# Fitting a nanobody to the Trp35 face of a winged helix domain

## The target face

The nanobody covers a patch of mixed character: a helical stretch rich in positive charge, an exposed tryptophan with acidic neighbours, and a strand that offers both backbone and side-chain partners. The target is an ArnR1-like winged helix-turn-helix domain-containing protein from candidate division MSBL1, and the sequence used may be only one domain of it. Nothing here was tested at the bench: the structures, and every effect on binding, are a model's predictions.

Target sequence: MARSRCEIVSDILETVKNENDCKKTTIIRLANLDWDMASKYLNDLDKDGFLESFEDESKGNEVFELSKKGKLLLKSLKKIRKICTIL

Starting nanobody sequence: QVQLVEYGGGSVQAGGYLRLSCVASGSSFKLDLMGWYRQAPGKERELVASILDDGFTTYADSVKGRFTISRDNAKNTVYLQMNSLKPEDTAVYYCAALTDSGGGRDYWGQGTQVTVSS

This is the structural model for those sequences.
């Protein structure tokens, strides 16, 4: 069954929150995305300021973290999901 | 820098099979994700299958059960076994790879033609 766009965003943000040194390939695996979905969603979330990326010192990998705005979005999406489940 | 070269394309009758391979070469690199895209005339390029360095795979719905992706990390090679081929599988097949390093980079091969006739 296909996930909604909001469910996909929630899964991505949750993955980034929970994983140390969260790479694009980590997101592909743990948020259960294909390559194209990951590229599009990460670009959109970064552009809109929900994610921040940087290059880690140890291996030079691009890693993602939630911005303050991204943390608030995740919190809101989890509240909305709770409400929709009750209704 | 990384160079990808595809092998194994060709023409086959419907119901047949082909095995594609893609060899990656370059100075220093780690290819975290490898995969295959295809583009039919007049259509947009689409992801066919991908495989992470730990063996995690994804497939397009249209090829599930018919195609199998695999990789040999020691040889920097990804394979696509294509069984039960259909005319709608006709396309140029592109090898692609992703590294997490260096700010995250995508690499593409030149493509190999696969033609499936009725």
């Amino acid at each position: 069954m296909a996930r909604s766009r909001c469910e996909i965003v929630s899964d991505i943000l949750e993955t980034v929150k929970n994983e140390n040194d969260c790479k694009k390939t980590t997101i592909i695996r743990l948020a259960n995305l294909d390559w194209d979905m990951a590229s599009k969603y990460l670009n959109d979330l970064d552009k809109d300021g929900f994610l921040e990326s940087f290059e880690d010192e140890s291996k030079g990998n691009e890693v993602f973290e939630l911005s303050k705005k991204g943390k608030l979005l995740l919190k809101s999406l989890k509240k909305i999901r709770k409400i929709c489940t009750i209704l | 820098q990384v160079q990808l070269v595809e092998y194994g394309g060709g023409s086959v009758q419907a119901g047949g099979y082909l095995r594609l391979s893609c060899v990656a070469s370059g100075s220093s690199f780690k290819l975290d994700l490898m995969g295959w895209y295809r583009q039919a005339p007049g259509k947009e390029r689409e992801l066919v299958a991908s495989i992470l360095d730990d063996g995690f795979t994804t497939y397009a719905d249209s090829v599930k059960g018919r195609f199998t992706i695999s990789r040999d990390n020691a040889k920097n090679t990804v394979y696509l076994q294509m069984n039960s081929l259909k005319p709608e599988d006709t396309a140029v097949y592109y090898c692609a790879a992703l590294t997490d390093s260096g700010g995250g980079r995508d690499y593409w091969g030149q493509g190999t033609q696969v033609t499936v006739s009725s």

Numbering simply counts along each chain, so it will not match the usual antibody schemes.

On the target, Lys23, Lys24, Thr25, Ile28 and Arg29 lie along one side of the patch, Trp35 and Asp36 sit near its middle, and Glu55, Gly60, Asn61 and Glu62 supply the strand edge. In the starting model, the binder's Leu33 (CDR1), Tyr37 and Leu47 (framework), and Ala96 and Leu98 (CDR3) all lay against target Trp35. Binder Asp54 (CDR2) paired with target Arg29, and binder Asp100 (CDR3) paired with target Lys23. This design was the first "current lead".

## CDR2 beside Thr25 and Arg29

Trial 1 made one swap in CDR2, p.Leu52Lys. The predicted effect was positive, and the variant became the current lead. Leu52 had rested against target Thr25 and Arg29, whereas Lys52 kept no lasting contact with the target. That is unsurprising for a positive side chain near an arginine, but it doesn't explain the gain. The whole pose moved as well: binder Ser50 now reached Trp35 and binder Leu98 reached Thr25, while binder Leu47 exchanged Asp34 and Trp35 for Asp36. The contacts leave the cause of the improvement open.

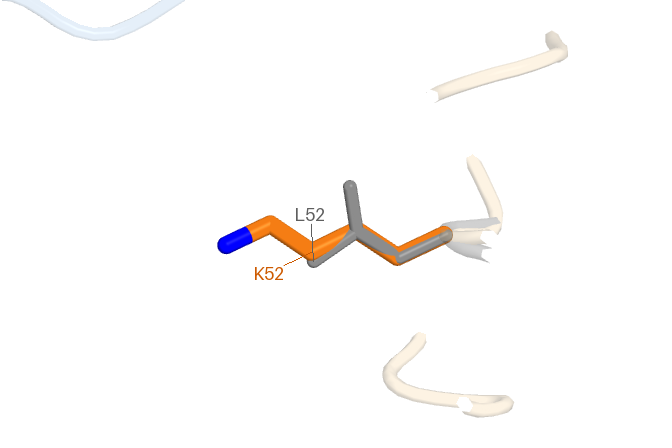
Close-up of p.Leu52Lys with the old binder laid onto the new pose, the old side chain gray and the new one orange; target residues would be blue, but none is close enough to be drawn. Throughout, dashed lines are the polar contacts of just the one model drawn; a bond that most other predictions lack is treated as absent in the text.

## CDR3 and CDR1 around Trp35

Trial 2 made the single CDR3 swap p.Leu98Tyr. It ranked far lower, so the current lead stayed. Leu98 had been lying against target Thr25, Ile28 and Trp35, a largely hydrophobic setting. With Tyr98 the model could not place the binder reliably, so there are no new contacts to interpret. Tyrosine is bulkier and more polar than leucine, which may have been hard to fit here.

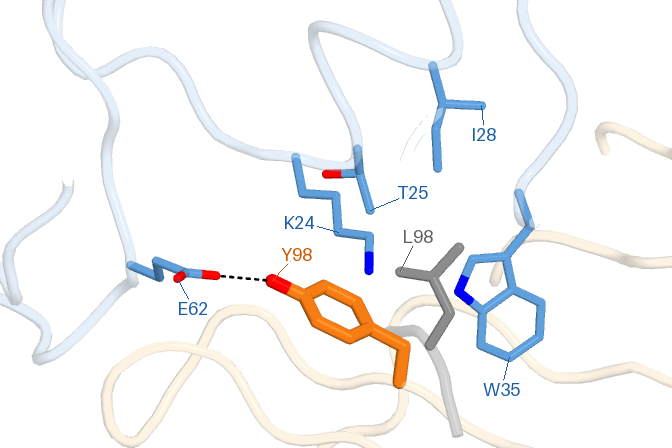
Close-up of p.Leu98Tyr with target residues Lys24, Thr25, Ile28, Trp35 and Glu62.

Trial 3 combined two CDR1 swaps, p.Phe29Ser and p.Leu33Ile. Together they were predicted to be advantageous, and the pair became the current lead. Position 29 had no lasting target contact before or after. Position 33 lay against target Trp35 in both versions, as one aliphatic side chain replaced another of the same size. The contacts therefore barely changed, and neither swap can be given the credit.

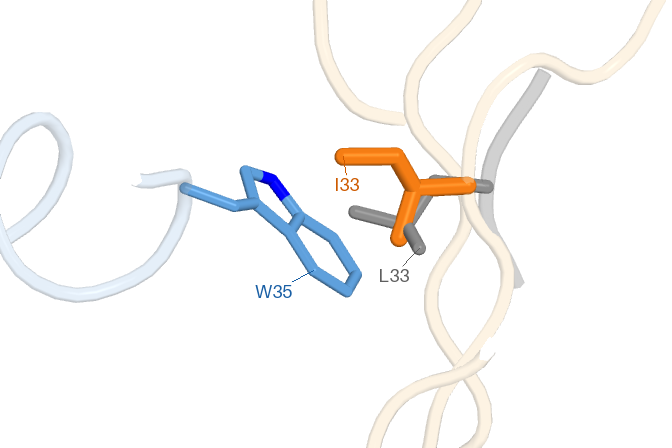
Close-up of p.Leu33Ile with target residue Trp35.

Trial 4 brought three CDR3 swaps, p.Leu98Tyr, p.Gly103Ile and p.Arg105Glu. The combination was predicted to be very damaging, and the current lead was kept. Leu98 had been covering target Thr25 and Trp35, Gly103 had only brushed the strand edge and Lys23, and Arg105 had formed a salt bridge with target Glu55 and a side-chain hydrogen bond to the backbone of Gly60. No trustworthy pose came back for the variant. Glu105 would have set a negative charge near Glu55 in place of a positive one, a likely handicap, though the trial cannot separate it from the other two swaps.

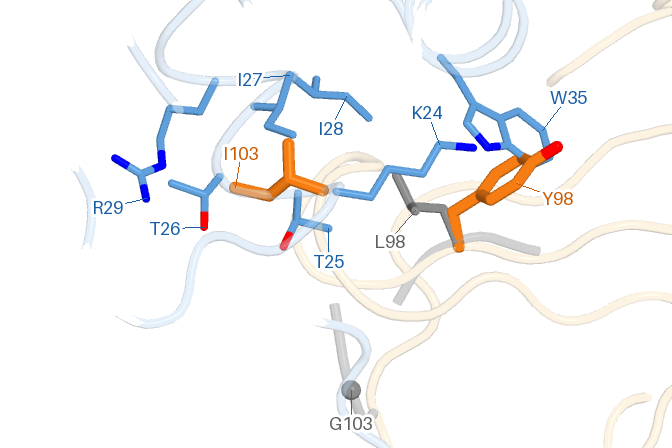
Close-up of p.Leu98Tyr and p.Gly103Ile, the variant laid onto the earlier design's pose, with target residues Lys24, Thr25, Thr26, Ile27, Ile28, Arg29 and Trp35.

## The CDR3 aspartate facing Lys24

Trial 5 made one swap near the end of CDR3, p.Asp106Glu. The predicted effect was strongly negative, and the current lead did not change. Asp106 had formed a salt bridge with target Lys24 and a hydrogen bond to target Trp35, touching both residues closely. Glutamate carries the same charge on a longer side chain, yet the model lost its confidence in the pose. The inference is that charge alone doesn't satisfy this position and that length matters too.

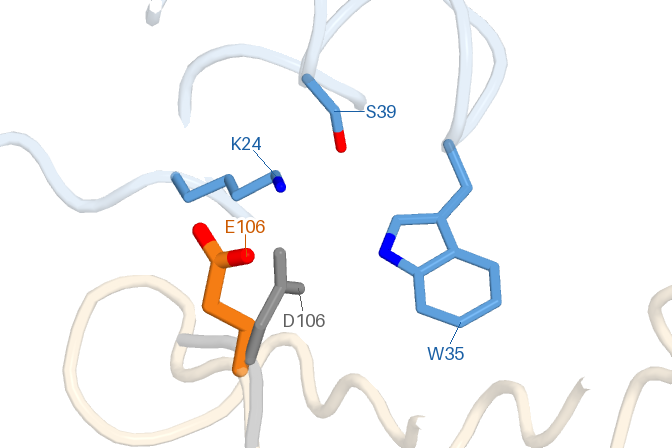
Close-up of p.Asp106Glu, the variant laid onto the earlier design's pose, with target residues Lys24, Trp35 and Ser39.

## Trp35 approached from both loops

Trial 6 joined p.Ile33Leu in CDR1 to p.Leu98Gly and p.Thr99Ser in CDR3. It ranked far lower, and the current lead stood. Ile33 had been resting on target Trp35, Leu98 on Thr25 and Trp35, and Thr99 had only grazed Thr25. The variant's placement was too uncertain to read. Glycine has no side chain to cover the tryptophan, so p.Leu98Gly is a plausible contributor, but the three swaps were never separated.

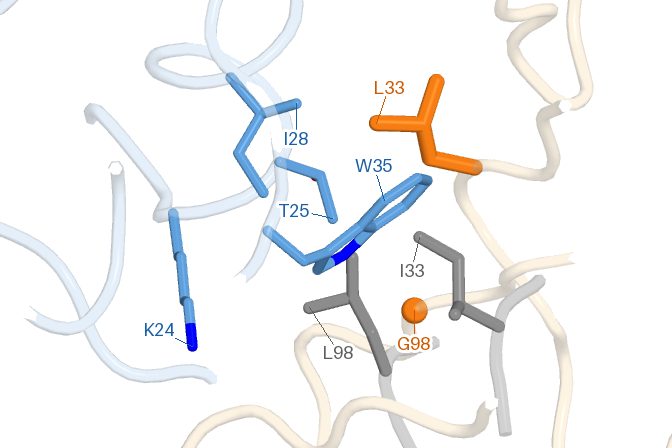
Close-up of p.Leu98Gly and p.Ile33Leu with target residues Lys24, Thr25, Ile28 and Trp35.

Trial 7 tested p.Leu98Phe by itself. The swap was predicted to be very harmful, leaving the current lead in place. Leu98 had been lying against target Thr25 and Trp35, and Phe98 gave no dependable pose. Since phenylalanine is also hydrophobic, greasiness alone evidently wasn't enough; the larger, flat ring may simply have fitted poorly.

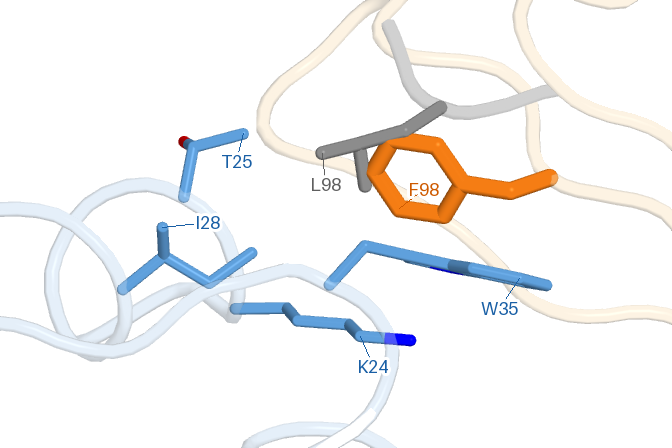
Close-up of p.Leu98Phe with target residues Lys24, Thr25, Ile28 and Trp35.

Trial 8 paired p.Ile33Phe in CDR1 with p.Leu98Thr in CDR3. The predicted effect was again heavily negative, and the current lead was retained. Both original side chains had lain against target Trp35, with Leu98 also on Thr25. The model offered no firm pose for the pair. One swap enlarged a side chain and the other made one smaller and more polar, so the balance around the tryptophan probably suffered, but the share of each is unknown.

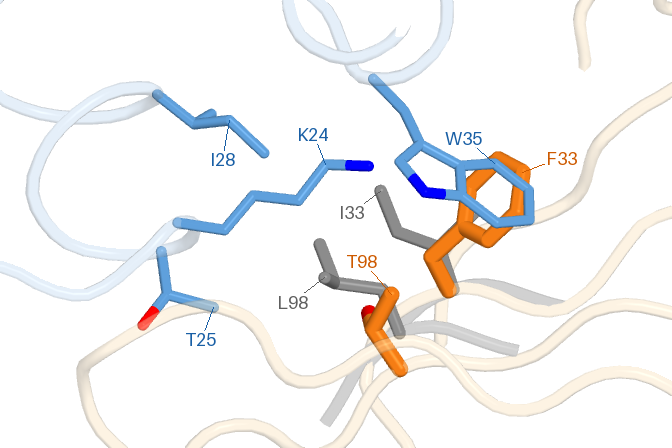
Close-up of p.Leu98Thr and p.Ile33Phe, the variant laid onto the earlier design's pose, with target residues Lys24, Thr25, Ile28 and Trp35.

Trial 9 placed p.Leu98Tyr alone on the current lead. It was predicted to be severely damaging, and the lead held. As before, Leu98 had been covering target Thr25 and Trp35, and the tyrosine version could not be positioned with confidence. In this background, then, Tyr98 was enough by itself to produce a large predicted loss. Its extra bulk and polarity remain the simplest suspects.

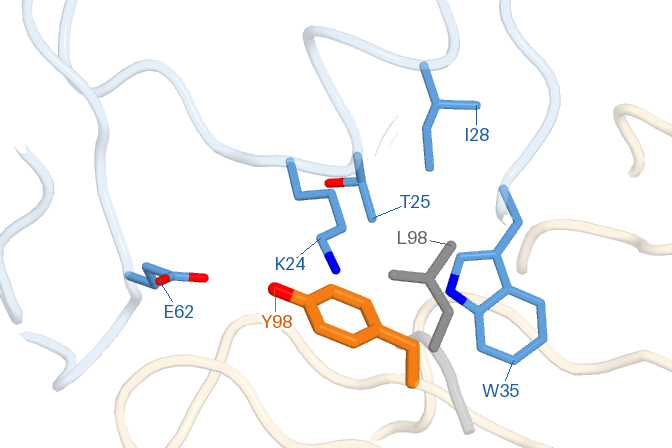
Close-up of p.Leu98Tyr with target residues Lys24, Thr25, Ile28, Trp35 and Glu62.

## Asp106 once more

Trial 10 made the single CDR3 swap p.Asp106Gly. It ranked far lower, and the current lead was unchanged. The aspartate's salt bridge with target Lys24 and its hydrogen bond to Trp35 were both at stake, and no reliable pose emerged without them. Glycine has neither the charge nor the side chain to replace those contacts, which is a reasonable explanation for the loss.

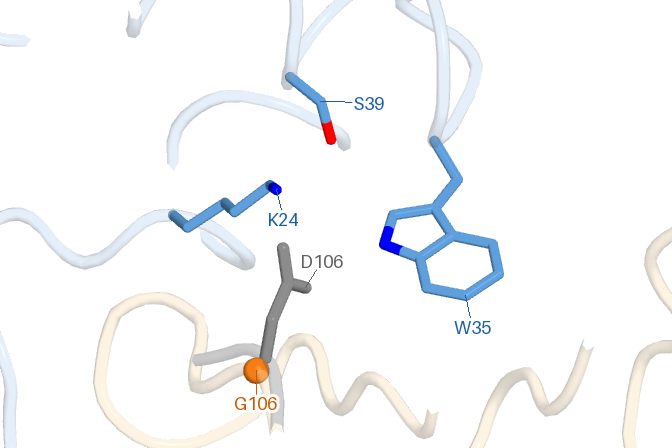
Close-up of p.Asp106Gly, the variant laid onto the earlier design's pose, with target residues Lys24, Trp35 and Ser39.

## CDR2 and the CDR3 tip together

Trial 11 combined p.Lys52Leu in CDR2 with p.Leu98Tyr and p.Asp100Ser in CDR3. The set was predicted to be helpful and became the current lead. Leu52 settled against target Thr25, Ile28 and Arg29, where Lys52 had held nothing. Tyr98 lay against target Lys24 and Trp35 and formed a hydrogen bond to Glu62. Ser100 gave up Asp100's contacts with Thr25, gaining a hydrogen bond to Asn61 and a backbone-to-backbone one with Glu62.

The pose shifted too. Binder Asp32 now formed a salt bridge with target Lys23, and binder Ile33 reached Thr25. In exchange, binder Gly104 lost its backbone hydrogen bonds with Lys24 and Thr25, and binder Arg105 lost its salt bridge with Glu55. Because Tyr98 had failed without these partners, it probably depends on one or both of them; which one is unresolved.

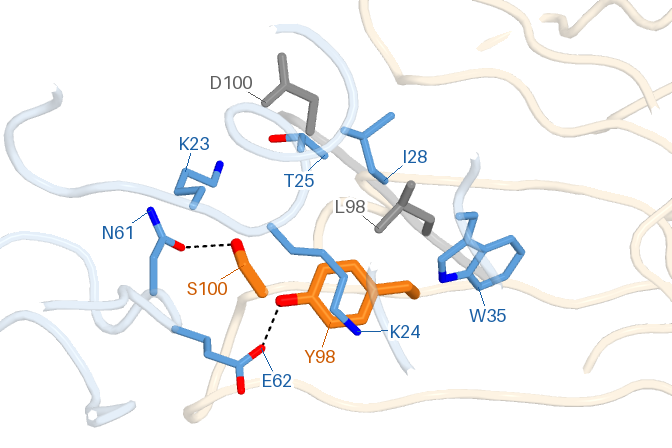
Close-up of p.Leu98Tyr and p.Asp100Ser with target residues Lys23, Lys24, Thr25, Ile28, Trp35, Asn61 and Glu62.

## CDR3 between Lys24 and Glu62

Trial 12 combined p.Tyr98Arg and p.Asp106Gly. The predicted effect was strongly negative, so the current lead stayed put. Tyr98 had been engaging target Lys24, Trp35 and Glu62, while Asp106, since the pose shift, had made only light contact with Trp35. The variant could not be placed securely. Arg98 would bring positive charge close to target Lys24, a likely drawback even with Glu62 nearby, but the glycine swap clouds the reading.

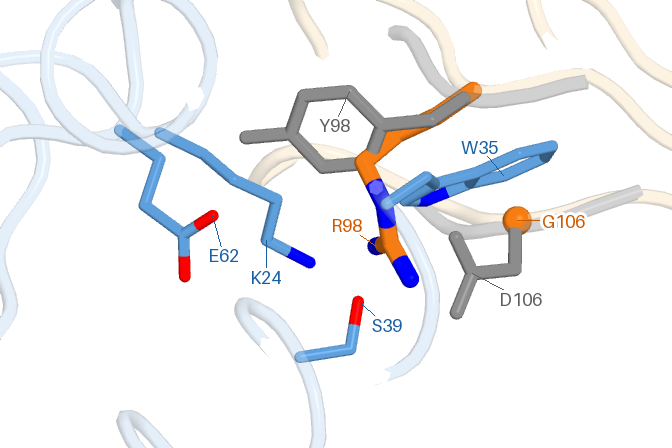
Close-up of p.Tyr98Arg and p.Asp106Gly, the variant laid onto the earlier design's pose, with target residues Lys24, Trp35, Ser39 and Glu62.

Trial 13 paired p.Ala97Lys with p.Tyr98Phe. Together they were predicted to be very harmful, and the current lead survived. Ala97 had only skimmed target Trp35, whereas Tyr98 had rested on Lys24 and Trp35 and hydrogen-bonded to Glu62. No clear pose was recovered. Phenylalanine keeps the ring but lacks the hydroxyl, so it cannot make that hydrogen bond; this may have mattered, although Lys97 changed at the same time.

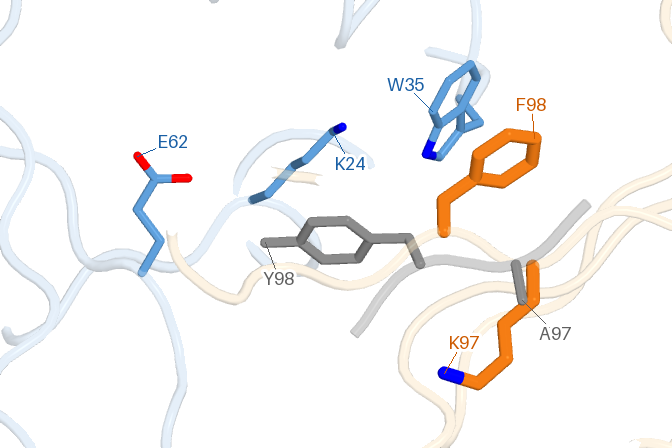
Close-up of p.Tyr98Phe and p.Ala97Lys with target residues Lys24, Trp35 and Glu62.

Trial 14 joined p.Ser50Gly in CDR2 to p.Tyr98Trp and p.Ser100Ala in CDR3. This set ranked far lower, and the current lead carried on. Ser50 had touched target Trp35, Tyr98 had made the contacts just described, and Ser100 had engaged Asn61 and Glu62. The resulting pose was not dependable. Alanine lacks the hydroxyl that serine can use for hydrogen bonding, one possible weakness among three untangled changes.

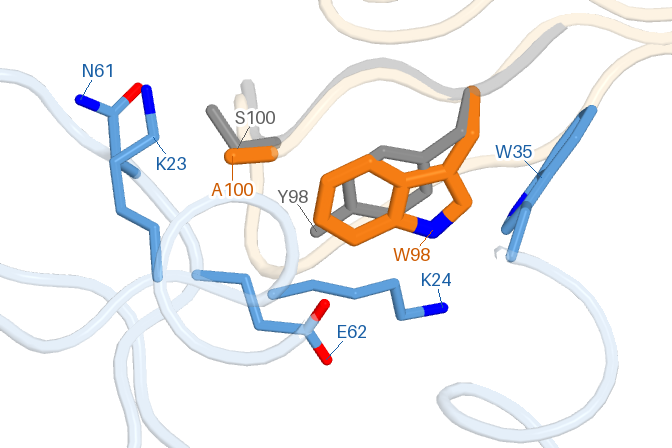
Close-up of p.Tyr98Trp and p.Ser100Ala, the variant laid onto the earlier design's pose, with target residues Lys23, Lys24, Trp35, Asn61 and Glu62.

## CDR3 beside Gly60 and Asn61

Trial 15 made the single swap p.Ser101Ala. It was predicted to be tolerated, with a ranking about equal to that of the current lead, which was kept. Serine and alanine alike made only slight contact with target Gly60 and Asn61. The serine hydroxyl therefore seems to contribute little at this position.

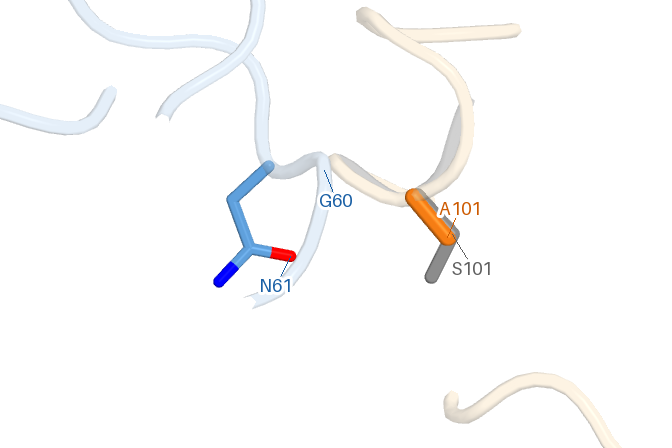
Close-up of p.Ser101Ala with target residues Gly60 and Asn61.

## CDR1 beside Lys23

Trial 16 changed three CDR1 residues, p.Asp32Ser, p.Ile33Val and p.Gly35Phe. The combination was predicted to be highly damaging, and the current lead remained. This time the new contacts could be read. Ser32 lost the salt bridge with target Lys23 and only skirted Thr25, Val33 kept Trp35 but let go of Thr25, and Phe35 gained contact with Trp35. Elsewhere, binder Tyr37 and Ser50 came away from Trp35, and binder Leu52 from Ile28. Losing the charge pair with Lys23 is a plausible part of the cost, but the swaps were not tested apart.

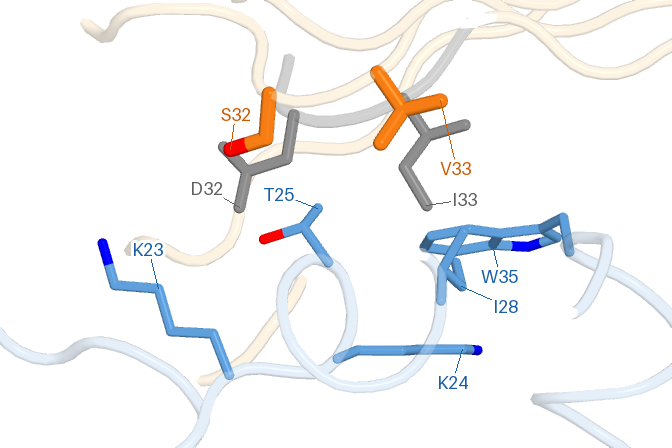
Close-up of p.Ile33Val and p.Asp32Ser with target residues Lys23, Lys24, Thr25, Ile28 and Trp35.

## CDR2 charge and the strand edge

Trial 17 combined p.Ser50Lys and p.Asp54Trp in CDR2 with p.Ser101Tyr in CDR3. Its predicted effect was strongly negative, and the current lead was not replaced. Ser50 had been touching target Trp35, Asp54 had held a salt bridge with Arg29, and Ser101 had sat lightly by Gly60 and Asn61. The model found no convincing pose. Tryptophan has no charge to pair with Arg29, which may account for part of the loss, with the other two swaps still in play.

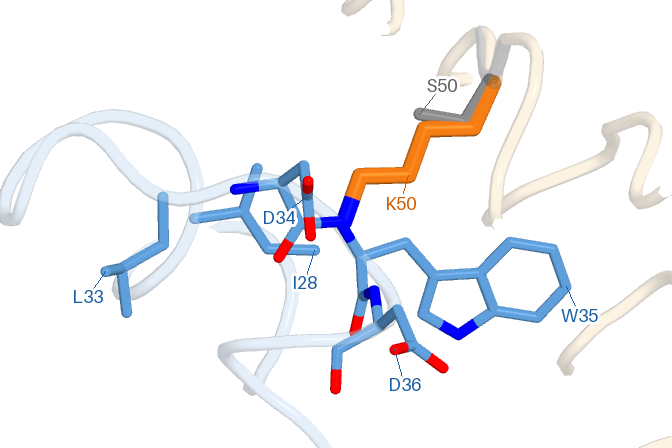
Close-up of p.Ser50Lys, the variant laid onto the earlier design's pose, with target residues Ile28, Leu33, Asp34, Trp35 and Asp36.

## The finished interface

The best design overall was the one from trial 11, which ranked far higher than the starting nanobody. Its interface was predicted with confidence, though whether it truly binds is unknown.

Final nanobody sequence: QVQLVEYGGGSVQAGGYLRLSCVASGSSSKLDIMGWYRQAPGKERELVASILDDGFTTYADSVKGRFTISRDNAKNTVYLQMNSLKPEDTAVYYCAAYTSSGGGRDYWGQGTQVTVSS

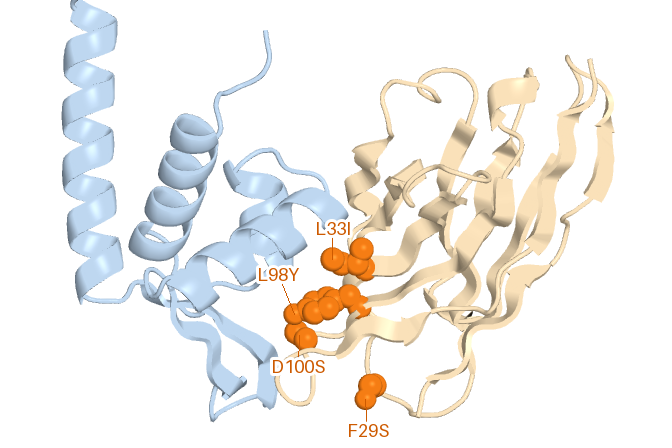
The whole final complex, target pale blue and binder pale orange, with the side chains that differ from the start shown as orange spheres.

## What this target wants from a binder

The predictions favor a binder built around target Trp35. In the final model, Ile33, Tyr37, Leu47, Ser50, Ala96 and Tyr98 all gather there. Position 33 suits a mid-sized aliphatic residue: leucine and isoleucine both appeared in leads, while phenylalanine and valine appeared only in losing combinations.

Position 98 is the most sensitive to its surroundings. Leucine worked in the earlier leads, where tyrosine and phenylalanine each failed alone. Tyrosine worked once Leu52 and Ser100 were present, and no replacement tried after that held up, though each came with other swaps. It is safest to redesign positions 52, 98 and 100 as a group. Position 52 is itself ambiguous, since lysine and leucine each arrived with a predicted gain, but leucine is the one that contacts Thr25, Ile28 and Arg29.

Acidic side chains suit the positive side of the patch: Asp32 facing Lys23 and Asp54 facing Arg29. Losing either coincided with a large predicted drop, always alongside other changes. Asp106 had firmer support in the earlier lead, where glutamate and glycine each failed alone, although its contact is slighter in the final pose.

Along the strand, Ser100 serves Asn61 and Glu62, and Gly102 and Gly103 offer backbone hydrogen bonds to Gly60. Position 101 accepts a small residue, serine or alanine. The things to avoid are removing acids that face the lysines and arginine, adding positive charge beside Lys24, and resizing side chains around Trp35 without adjusting their neighbours.